# Designing a minibinder against a VOC domain-containing protein

The target is a VOC domain-containing protein.

Target sequence: MIRKIDHVGVAVKSLEEAVKTYEALGFGVEEIEEVAEQKVRVAMLPAGESRVELLEATSEDSAIAKFISSRGEGIHHIAVNVENIEEALNKAKEAGLRLIDEKPRVGAGGKKVAFVHPKSTHGVLLEFVEG

Starting binder sequence: GLRLSEEALDEIADAFRDALREVQGQSDDPPFAEWYDEEMNIFDVFFTFRGYLYRYAFNLNEGIESEDELIELAEDAVYSQ

Predicted structure:
Amino acid sequence: MIRKIDHVGVAVKSLEEAVKTYEALGFGVEEIEEVAEQKVRVAMLPAGESRVELLEATSEDSAIAKFISSRGEGIHHIAVNVENIEEALNKAKEAGLRLIDEKPRVGAGGKKVAFVHPKSTHGVLLEFVEG
Amino acid sequence: GLRLSEEALDEIADAFRDALREVQGQSDDPPFAEWYDEEMNIFDVFFTFRGYLYRYAFNLNEGIESEDELIELAEDAVYSQ
């Protein structure tokens, strides 16, 4: 059911500085992109079949900026790749976990996604990604 | 800093739901969630708009002095979309 970690989203104050740090550790940078709707710049750093996704706010109004001001830099969310998102959601419900998304919705790249509330996962904003 | 009671959490959730209905065209059950991390004294709101999940975090240890102020900030996050 769970195939792999799809990506780990990491909130950072400076994309340029964070990229330098991760490159010094041996990461490459596959893509840098601005997502204007979310007021963030995103750097994708491959790690095998997974990615580290570095997120920098482009304005003080960004949810990422608010996250950093309240919680500091660090892991914002973990996305896991699942074979069947409806089955994953049903298992989470049967286990009594609190869901943010009760049903899948269409996310980045046209893939089905759904978020689990961090209270049920020991403080981790967990995302299911199908495919 | 500000500390949130269970009653305050319910009141904030109602205000958030009302703001989401206004922004999203009166959907009956707009997807949203809140989380009060009592240990860190941080209040998060989660909502979806145009396919993106938003997580807005509010640190209640300083700078936010009342439940009404927090409600206004959370509503502003919704309305700024």

All structures and binding outcomes here are computed predictions, not measurements.

## Candidate 1: R55I

Introducing R55I is predicted to lower binding to the target. The change replaces a long, positive side chain in the binder's third strand with a branched hydrophobic one. Neither version can be placed reliably on the target, so contacts cannot explain the loss. The starting sequence remains the working design.

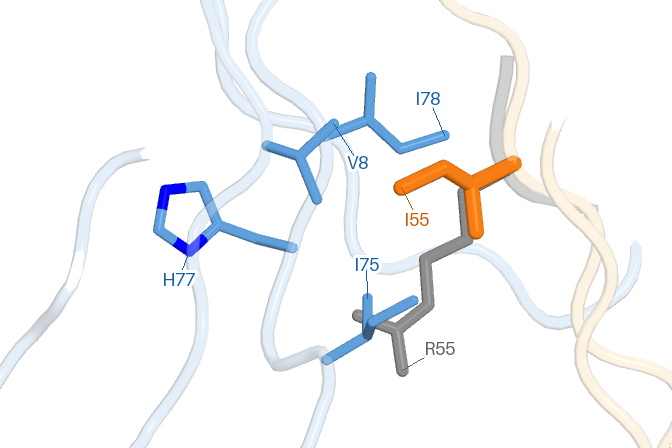
R55I, with the old binder overlaid on the new pose, showing the old side chain in gray, the new one in orange and target V8, I75, H77 and I78 in blue. Only one of the repeated predictions is pictured each time, with dashes for its possible hydrogen bonds; the text follows the consensus of the predictions, so the two can differ.

## Candidate 2: W35F/I42V/G51V

In predicted binding, the W35F/I42V/G51V variant is impaired. It shrinks hydrophobic side chains in the first two strands and replaces a flexible loop glycine with valine. Its position on the target is uncertain, leaving no contacts to interpret, and the changes are dropped.

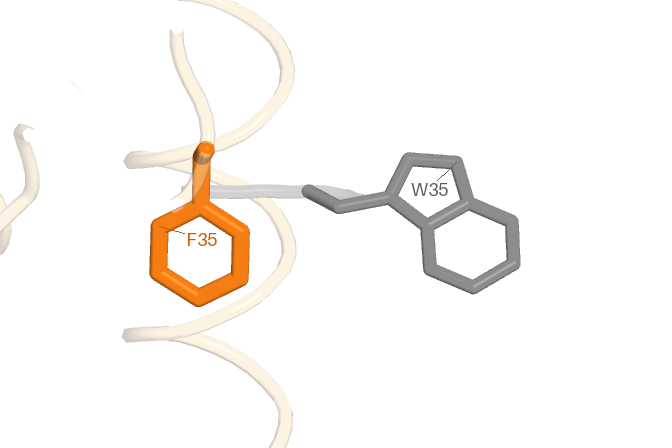
W35F, with the old binder overlaid on the new pose and no target residue near enough to draw.

## Candidate 3: E34K/W35F/A57R

Consider E34K/W35F/A57R, which tends to worsen modelled binding. A charge reversal and a smaller ring in the first strand accompany a new arginine in the third. The binder becomes more positive but finds no dependable pose, and the working design stays.

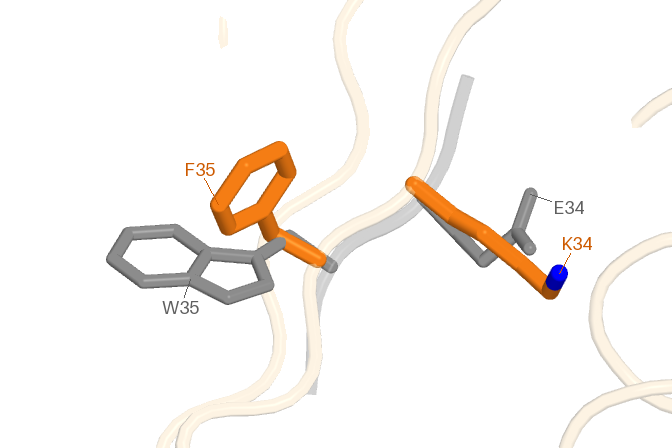
W35F and E34K, with the old binder overlaid on the new pose and no target residue in range.

## Candidate 4: F46L

Due to F46L, the predicted interaction is undermined. This second-strand position stays hydrophobic but loses its aromatic ring. With both poses uncertain, the cost cannot be traced to a contact. F46 is retained.

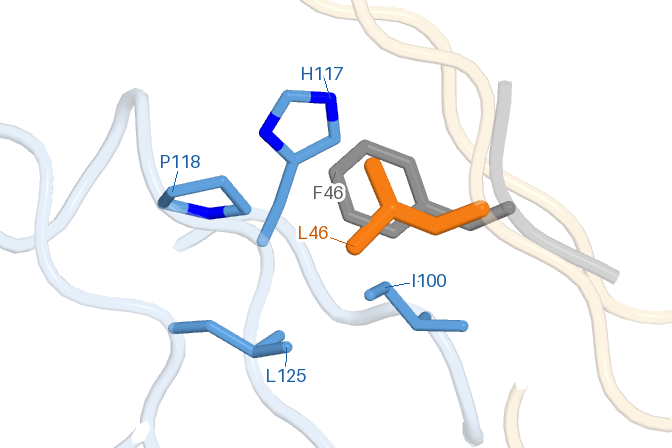
F46L beside target I100, H117, P118 and L125.

## Candidate 5: L53E/N59T

L53E/N59T is likely a setback for predicted binding. In the third strand, a hydrophobic side chain becomes acidic and an amide becomes a branched alcohol. No trustworthy interface emerges to explain the result, and neither change is kept.

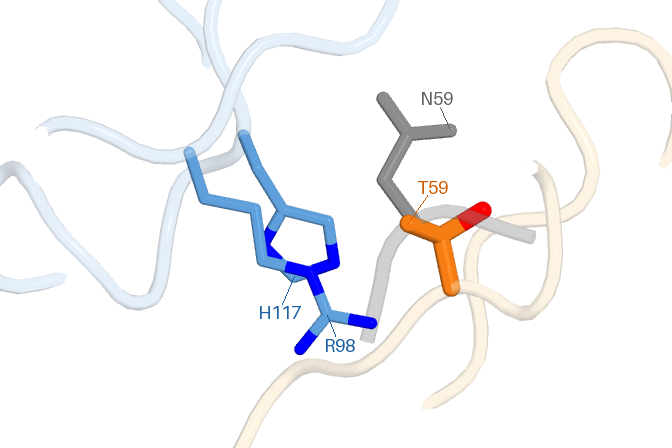
N59T near target R98 and H117, with the old binder overlaid on the new pose.

## Candidate 6: Y54K/Y56R/F58Y

Introducing Y54K/Y56R/F58Y is expected to weaken binding. Two third-strand rings give way to flexible, positive side chains, and another gains a hydroxyl. Docking remains unresolved, and the set is discarded.

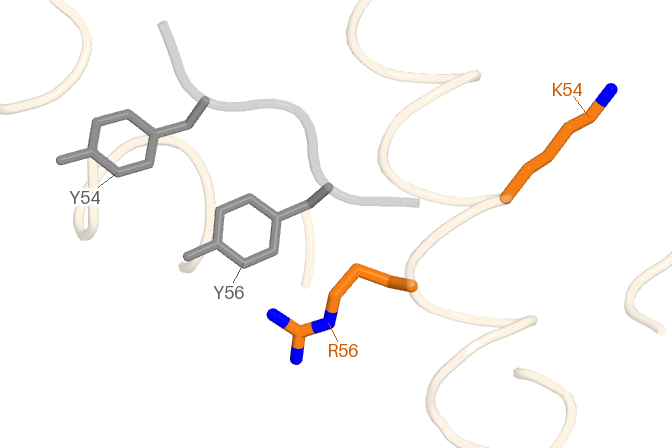
Y56R and Y54K, with the old binder overlaid on the new pose and no target residue close enough to show.

## Candidate 7: R55D/A57Q

Binding-wise, the R55D/A57Q variant is predicted to be impaired. It reverses one charge on the third strand and adds an amide two positions along. Again there are no reliable contacts to compare, and the working design stands.

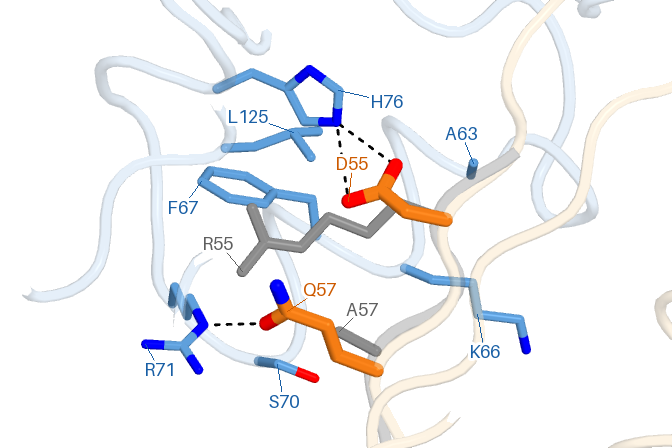
R55D and A57Q among target residues including F67, S70, R71 and H76.

## Candidate 8: A33W/E34D/Y56W

Consider A33W/E34D/Y56W, which is computed to worsen binding. It places bulky tryptophans in the first and third strands and shortens an acidic side chain. The extra aromatic surface yields no convincing pose, so the changes are set aside.

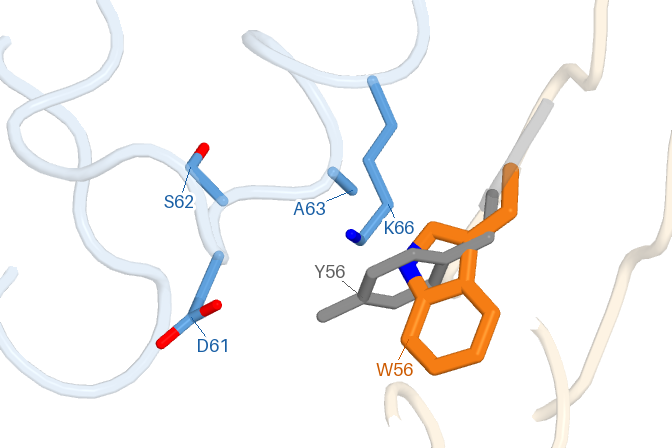
Y56W beside target D61, S62, A63 and K66.

## Candidate 9: D44L/Y56F/N59Q

Due to D44L/Y56F/N59Q, the modelled interaction is weakened. The second strand loses a negative charge, while the third loses a hydroxyl and gains a longer amide. The uncertain pose offers no explanation, and the starting sequence is still the working design.

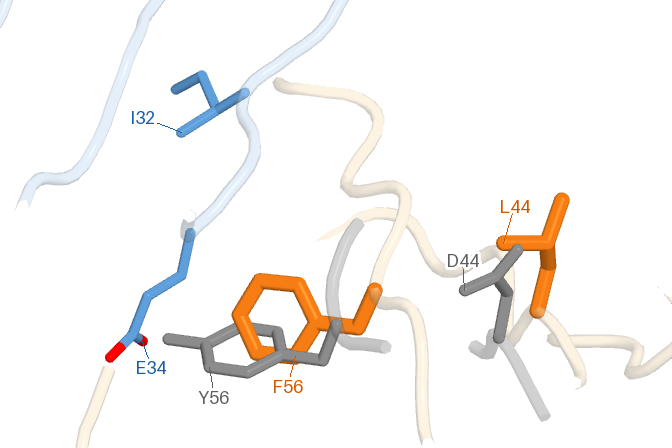
Y56F and D44L near target I32 and E34, with the old binder overlaid on the new pose.

## Candidate 10: L53F

L53F is likely a large improvement in predicted binding. With leucine at this third-strand position, the binder has no settled pose. With phenylalanine it does: the ring lies against target I100, F115 and L125, and the residue's backbone forms a hydrogen bond with target Q38.

Those three hydrophobic target residues offer a natural seat for a nonpolar ring. Phenylalanine is larger and flatter than leucine and plausibly fills the space well enough to anchor the strand. Because the change comes alone, the gain belongs to it. This becomes the working design.

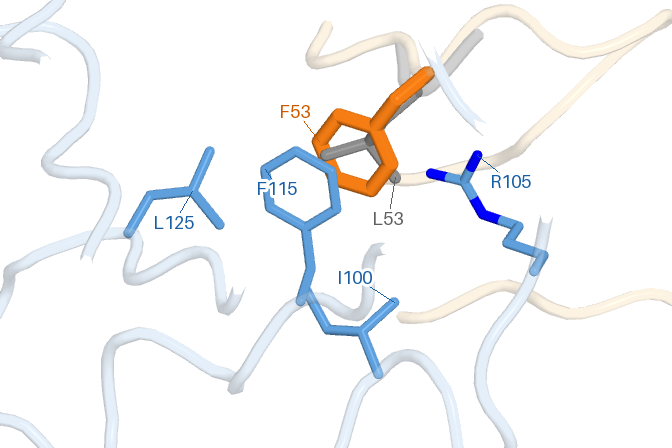
L53F with target I100, R105, F115 and L125.

## Candidate 11: T48V/Y54F

Introducing T48V/Y54F is predicted to raise binding. Binder T48, in the second strand, both touches target R105 and hydrogen-bonds to it, whereas valine keeps only the packing. In the third strand, F54 rests against target Q38 as tyrosine did, but gives up a hydrogen bond to the backbone of target E37. Meanwhile, the backbone of binder G51 gains a hydrogen bond to target R105.

Both changes remove a hydroxyl while roughly preserving shape. The lost bonds may have done little to repay the cost of taking those groups out of water, and R105 finds another partner. The contributions cannot be separated, and both changes are carried forward.

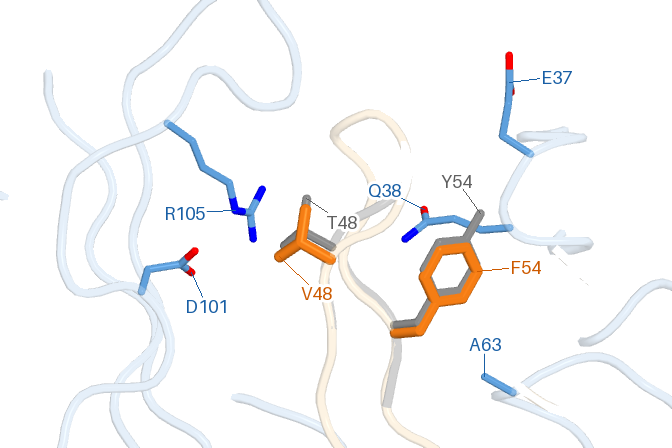
Y54F and T48V with target E37, Q38, A63, D101 and R105.

## Candidate 12: F54L/R55W

In predicted binding, the F54L/R55W variant is impaired. Leucine at binder position 54 touches target A63 instead of Q38. Next door, R55 lies against target F67 and H76 and hydrogen-bonds to the H76 backbone, although it sits near the like charge of target R71. Tryptophan removes that repulsion and adds packing with target R71 and L125, but loses the hydrogen bond.

Binder W35 also loses contact with target G123, and binder Y52 loses its hydrogen bond to target E37. The new packing apparently does not make up for these losses. Neither change is kept.

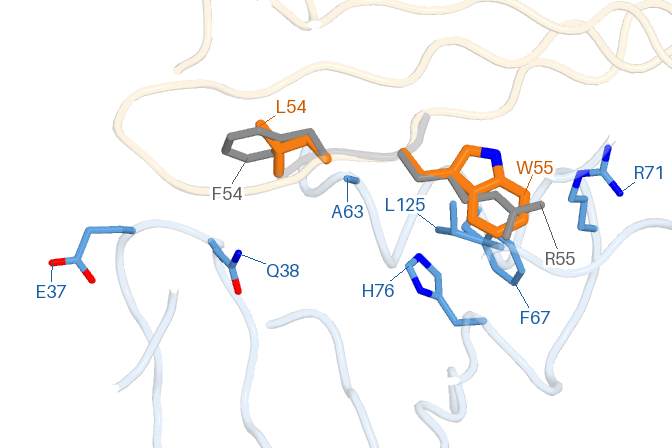
R55W and F54L among target residues including Q38, A63, F67, R71 and H76.

## Candidate 13: F53P

Consider F53P, which is predicted to worsen binding sharply. Binder F53 contacts target I100, F115 and L125 through its ring and target Q38 through its backbone. With proline, the binder no longer docks convincingly.

Proline lacks the ring's reach, has no backbone NH to donate and fits poorly within a strand. It probably disturbs both the hydrophobic anchor and the backbone that presents it. F53 stays.

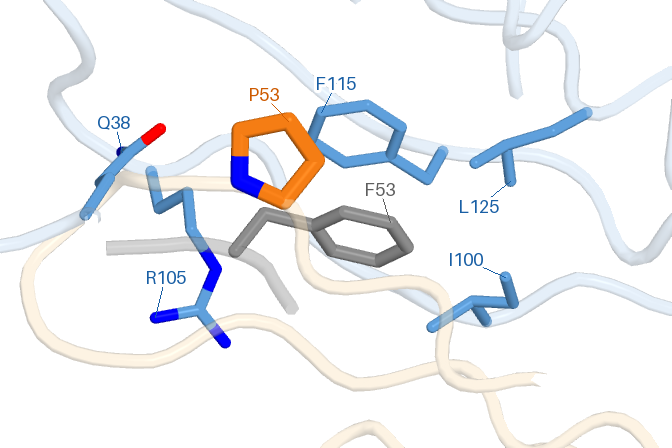
F53P with target Q38, I100, R105, F115 and L125.

## Candidate 14: F46Y/Q81N

Due to F46Y/Q81N, the predicted interaction is undermined. Tyrosine at position 46, in the second strand, meets the same target residues as phenylalanine: I100, P118 and L125. At the binder's C-terminus, Q81 only grazes target E37, and asparagine grazes E37 and K39. Binder W35 gains contact with target K119, and the backbone of binder S80 gains a hydrogen bond to target K39.

These contacts do not explain the decline. One possibility is that the tyrosine hydroxyl is poorly accommodated among nonpolar neighbours, though Q81N may contribute. Both changes are dropped.

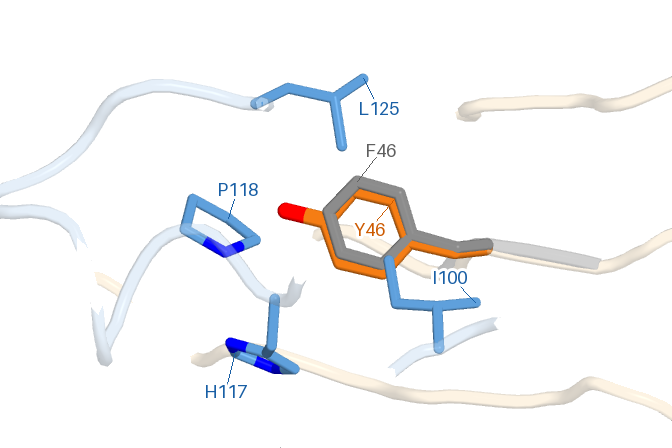
F46Y with target I100, H117, P118 and L125.

## Candidate 15: E34L/R55D/N59S

E34L/R55D/N59S is likely a major setback for modelled binding. In the working design, binder E34 forms a salt bridge with target R98 and uses its backbone to bond to target H117. Binder R55 contacts target F67 and H76, and binder N59 packs and hydrogen-bonds with target S70. After the changes, no reliable pose survives.

Aspartate might seem a good match for nearby target R71, but it is probably too short to replace arginine's packing, and it cannot donate a side-chain hydrogen bond. Serine likewise has less reach than asparagine. With three contact sites altered together, blame cannot be assigned, and the working design stays.

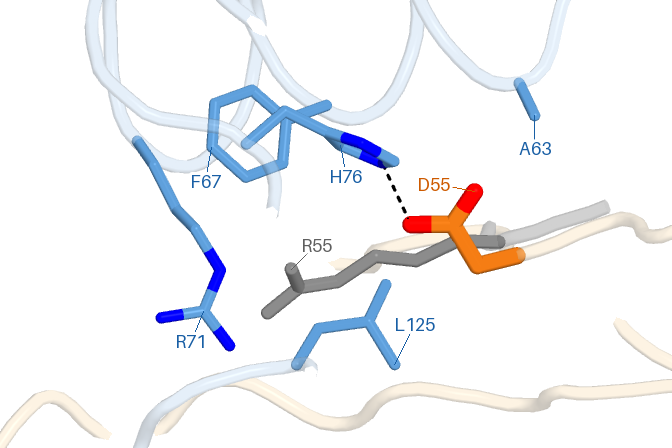
R55D with target A63, F67, R71, H76 and L125.

## Candidate 16: P31T/E34V/D76E

Introducing P31T/E34V/D76E is expected to raise binding substantially. In a binder loop, P31 only brushes target I100 and D101, whereas threonine sits firmly against both. V34 gives up the salt bridge to target R98 but keeps the backbone hydrogen bond to target H117. Position 76, in the binder's second helix, makes no lasting target contact with either acid. Binder F54 also gains contact with target A63.

Threonine may let the loop settle closer, and valine's preference for strands may steady the backbone. No change is isolated, but the salt bridge is evidently dispensable in this combination. All three enter the working design.

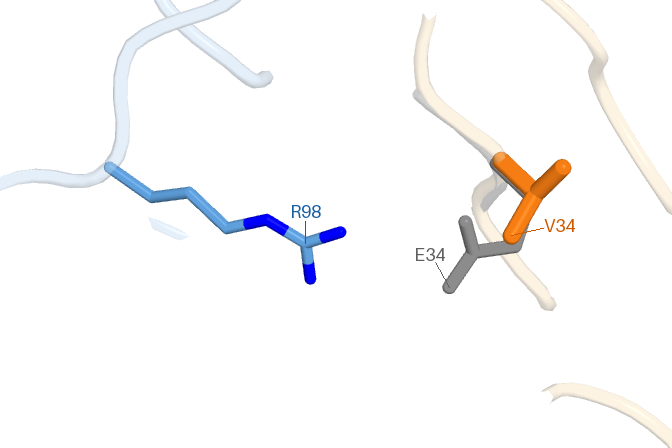
E34V beside target R98.

## Candidate 17: F53Y/F54M/Y56F

Binding-wise, the F53Y/F54M/Y56F variant is predicted to be severely impaired. Before the changes, binder F53 occupies the hydrophobic patch and F54 touches target Q38 and A63. Binder Y56 lies along target S62, A63 and K66 and hydrogen-bonds to the backbone of target D61. Afterwards the pose is uncertain.

These substitutions look conservative, yet they bring a hydroxyl to a nonpolar site, trade a rigid ring for a flexible chain and remove a bonding hydroxyl. Any of these could matter, and none is kept.

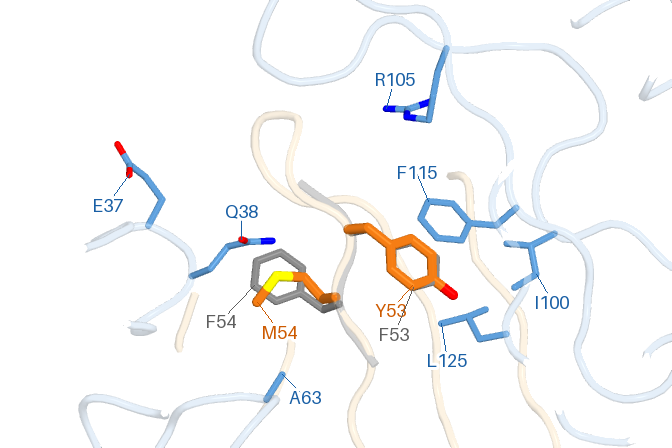
F53Y and F54M among target residues including Q38, A63, I100, F115 and L125.

## Candidate 18: A33I/F53H/F58I

Consider A33I/F53H/F58I, which greatly worsens computed binding. In the working design, binder A33 sits against target I100, which F53 also touches, while binder F58 makes only glancing contact with target S70. The variant has no dependable placement.

Histidine is smaller and more polar than phenylalanine, so it may suit the hydrophobic patch poorly. Isoleucine at 33 could also crowd target I100. The effects are entangled, and the set is discarded.

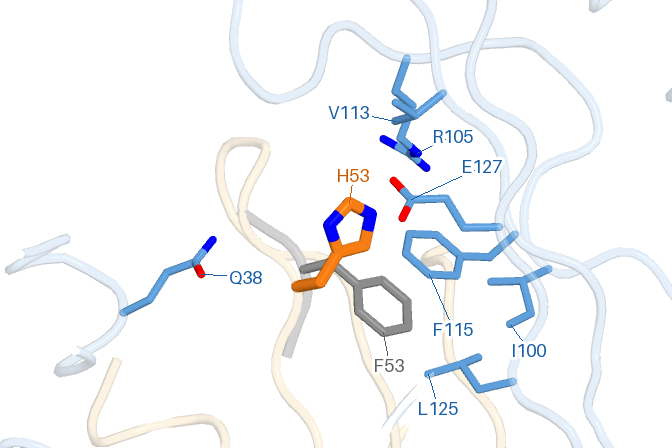
F53H among target residues including I100, F115, L125 and E127.

## Candidate 19: V34Q/R55W

Due to V34Q/R55W, the predicted interaction is weakened. Binder Q34 preserves the backbone hydrogen bond to target H117. W55 keeps arginine's packing with target F67, H76 and L125 and adds R71, but loses the bond to the H76 backbone. Binder W35 again leaves target G123, and binder N59 loses its hydrogen bond to the backbone of target S70.

Both candidates containing R55W lose the same W35 contact, which suggests that the bulky ring shifts the binder slightly. The change is never tested alone, so this remains an inference. The working design is unchanged.

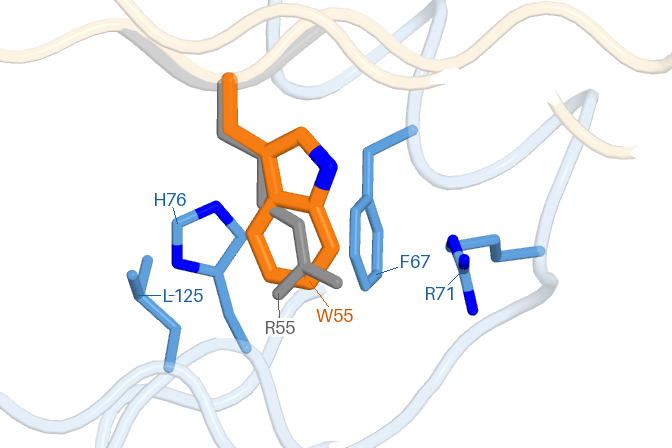
R55W with target F67, R71, H76 and L125.

## What this target wants from a binder

The best design is candidate 16, which carries P31T/E34V/T48V/L53F/Y54F/D76E. It has a confident modelled interface and far better predicted binding than the start.

Final binder sequence: GLRLSEEALDEIADAFRDALREVQGQSDDPTFAVWYDEEMNIFDVFFVFRGYFFRYAFNLNEGIESEDELIELAEEAVYSQ

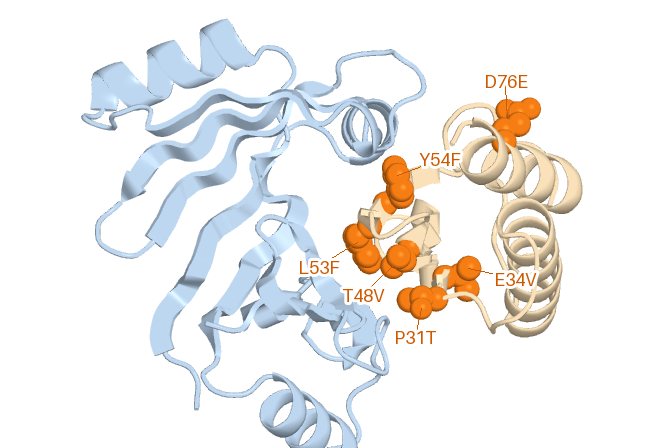
The final complex, with the target in pale blue, the binder in pale orange and the side chains that differ from the start as orange spheres.

The predictions favor a binder that presents its three strands to the target, with a nonpolar ring against target I100, F115 and L125. Binder F53 has the clearest support, since it alone turns an uncertain pose into a defined one. Binder F46 extends this hydrophobic contact to target P118, while A33 and T31 flank target I100 and W35 covers target H117, P118 and G123.

Along the third strand, the predictions favor rings at binder positions 52, 54 and 56. Y52 bonds to target E37 and Y56 to the backbone of target D61, whereas F54 needs no hydroxyl beside target Q38 and A63. Position 55 does best as arginine, which combines long-reaching packing with a bond to the backbone of target H76. Binder D37 and D44 form salt bridges with target R71, perhaps offsetting its closeness to R55. Valine serves at binder positions 34 and 48, and the backbones of binder residues 34, 51, 53, 57 and 59 supply further hydrogen bonds.

The predictions disfavor proline at 53 and, from combined changes, polar side chains there, an acid or tryptophan at 55, and tyrosine at 46. Leucine at 46 and isoleucine at 55 also fare worse, though only in a binder without a settled pose. Overall, they favor well-fitted nonpolar side chains at the hydrophobic patch, with hydrogen bonds to and from backbone groups around it.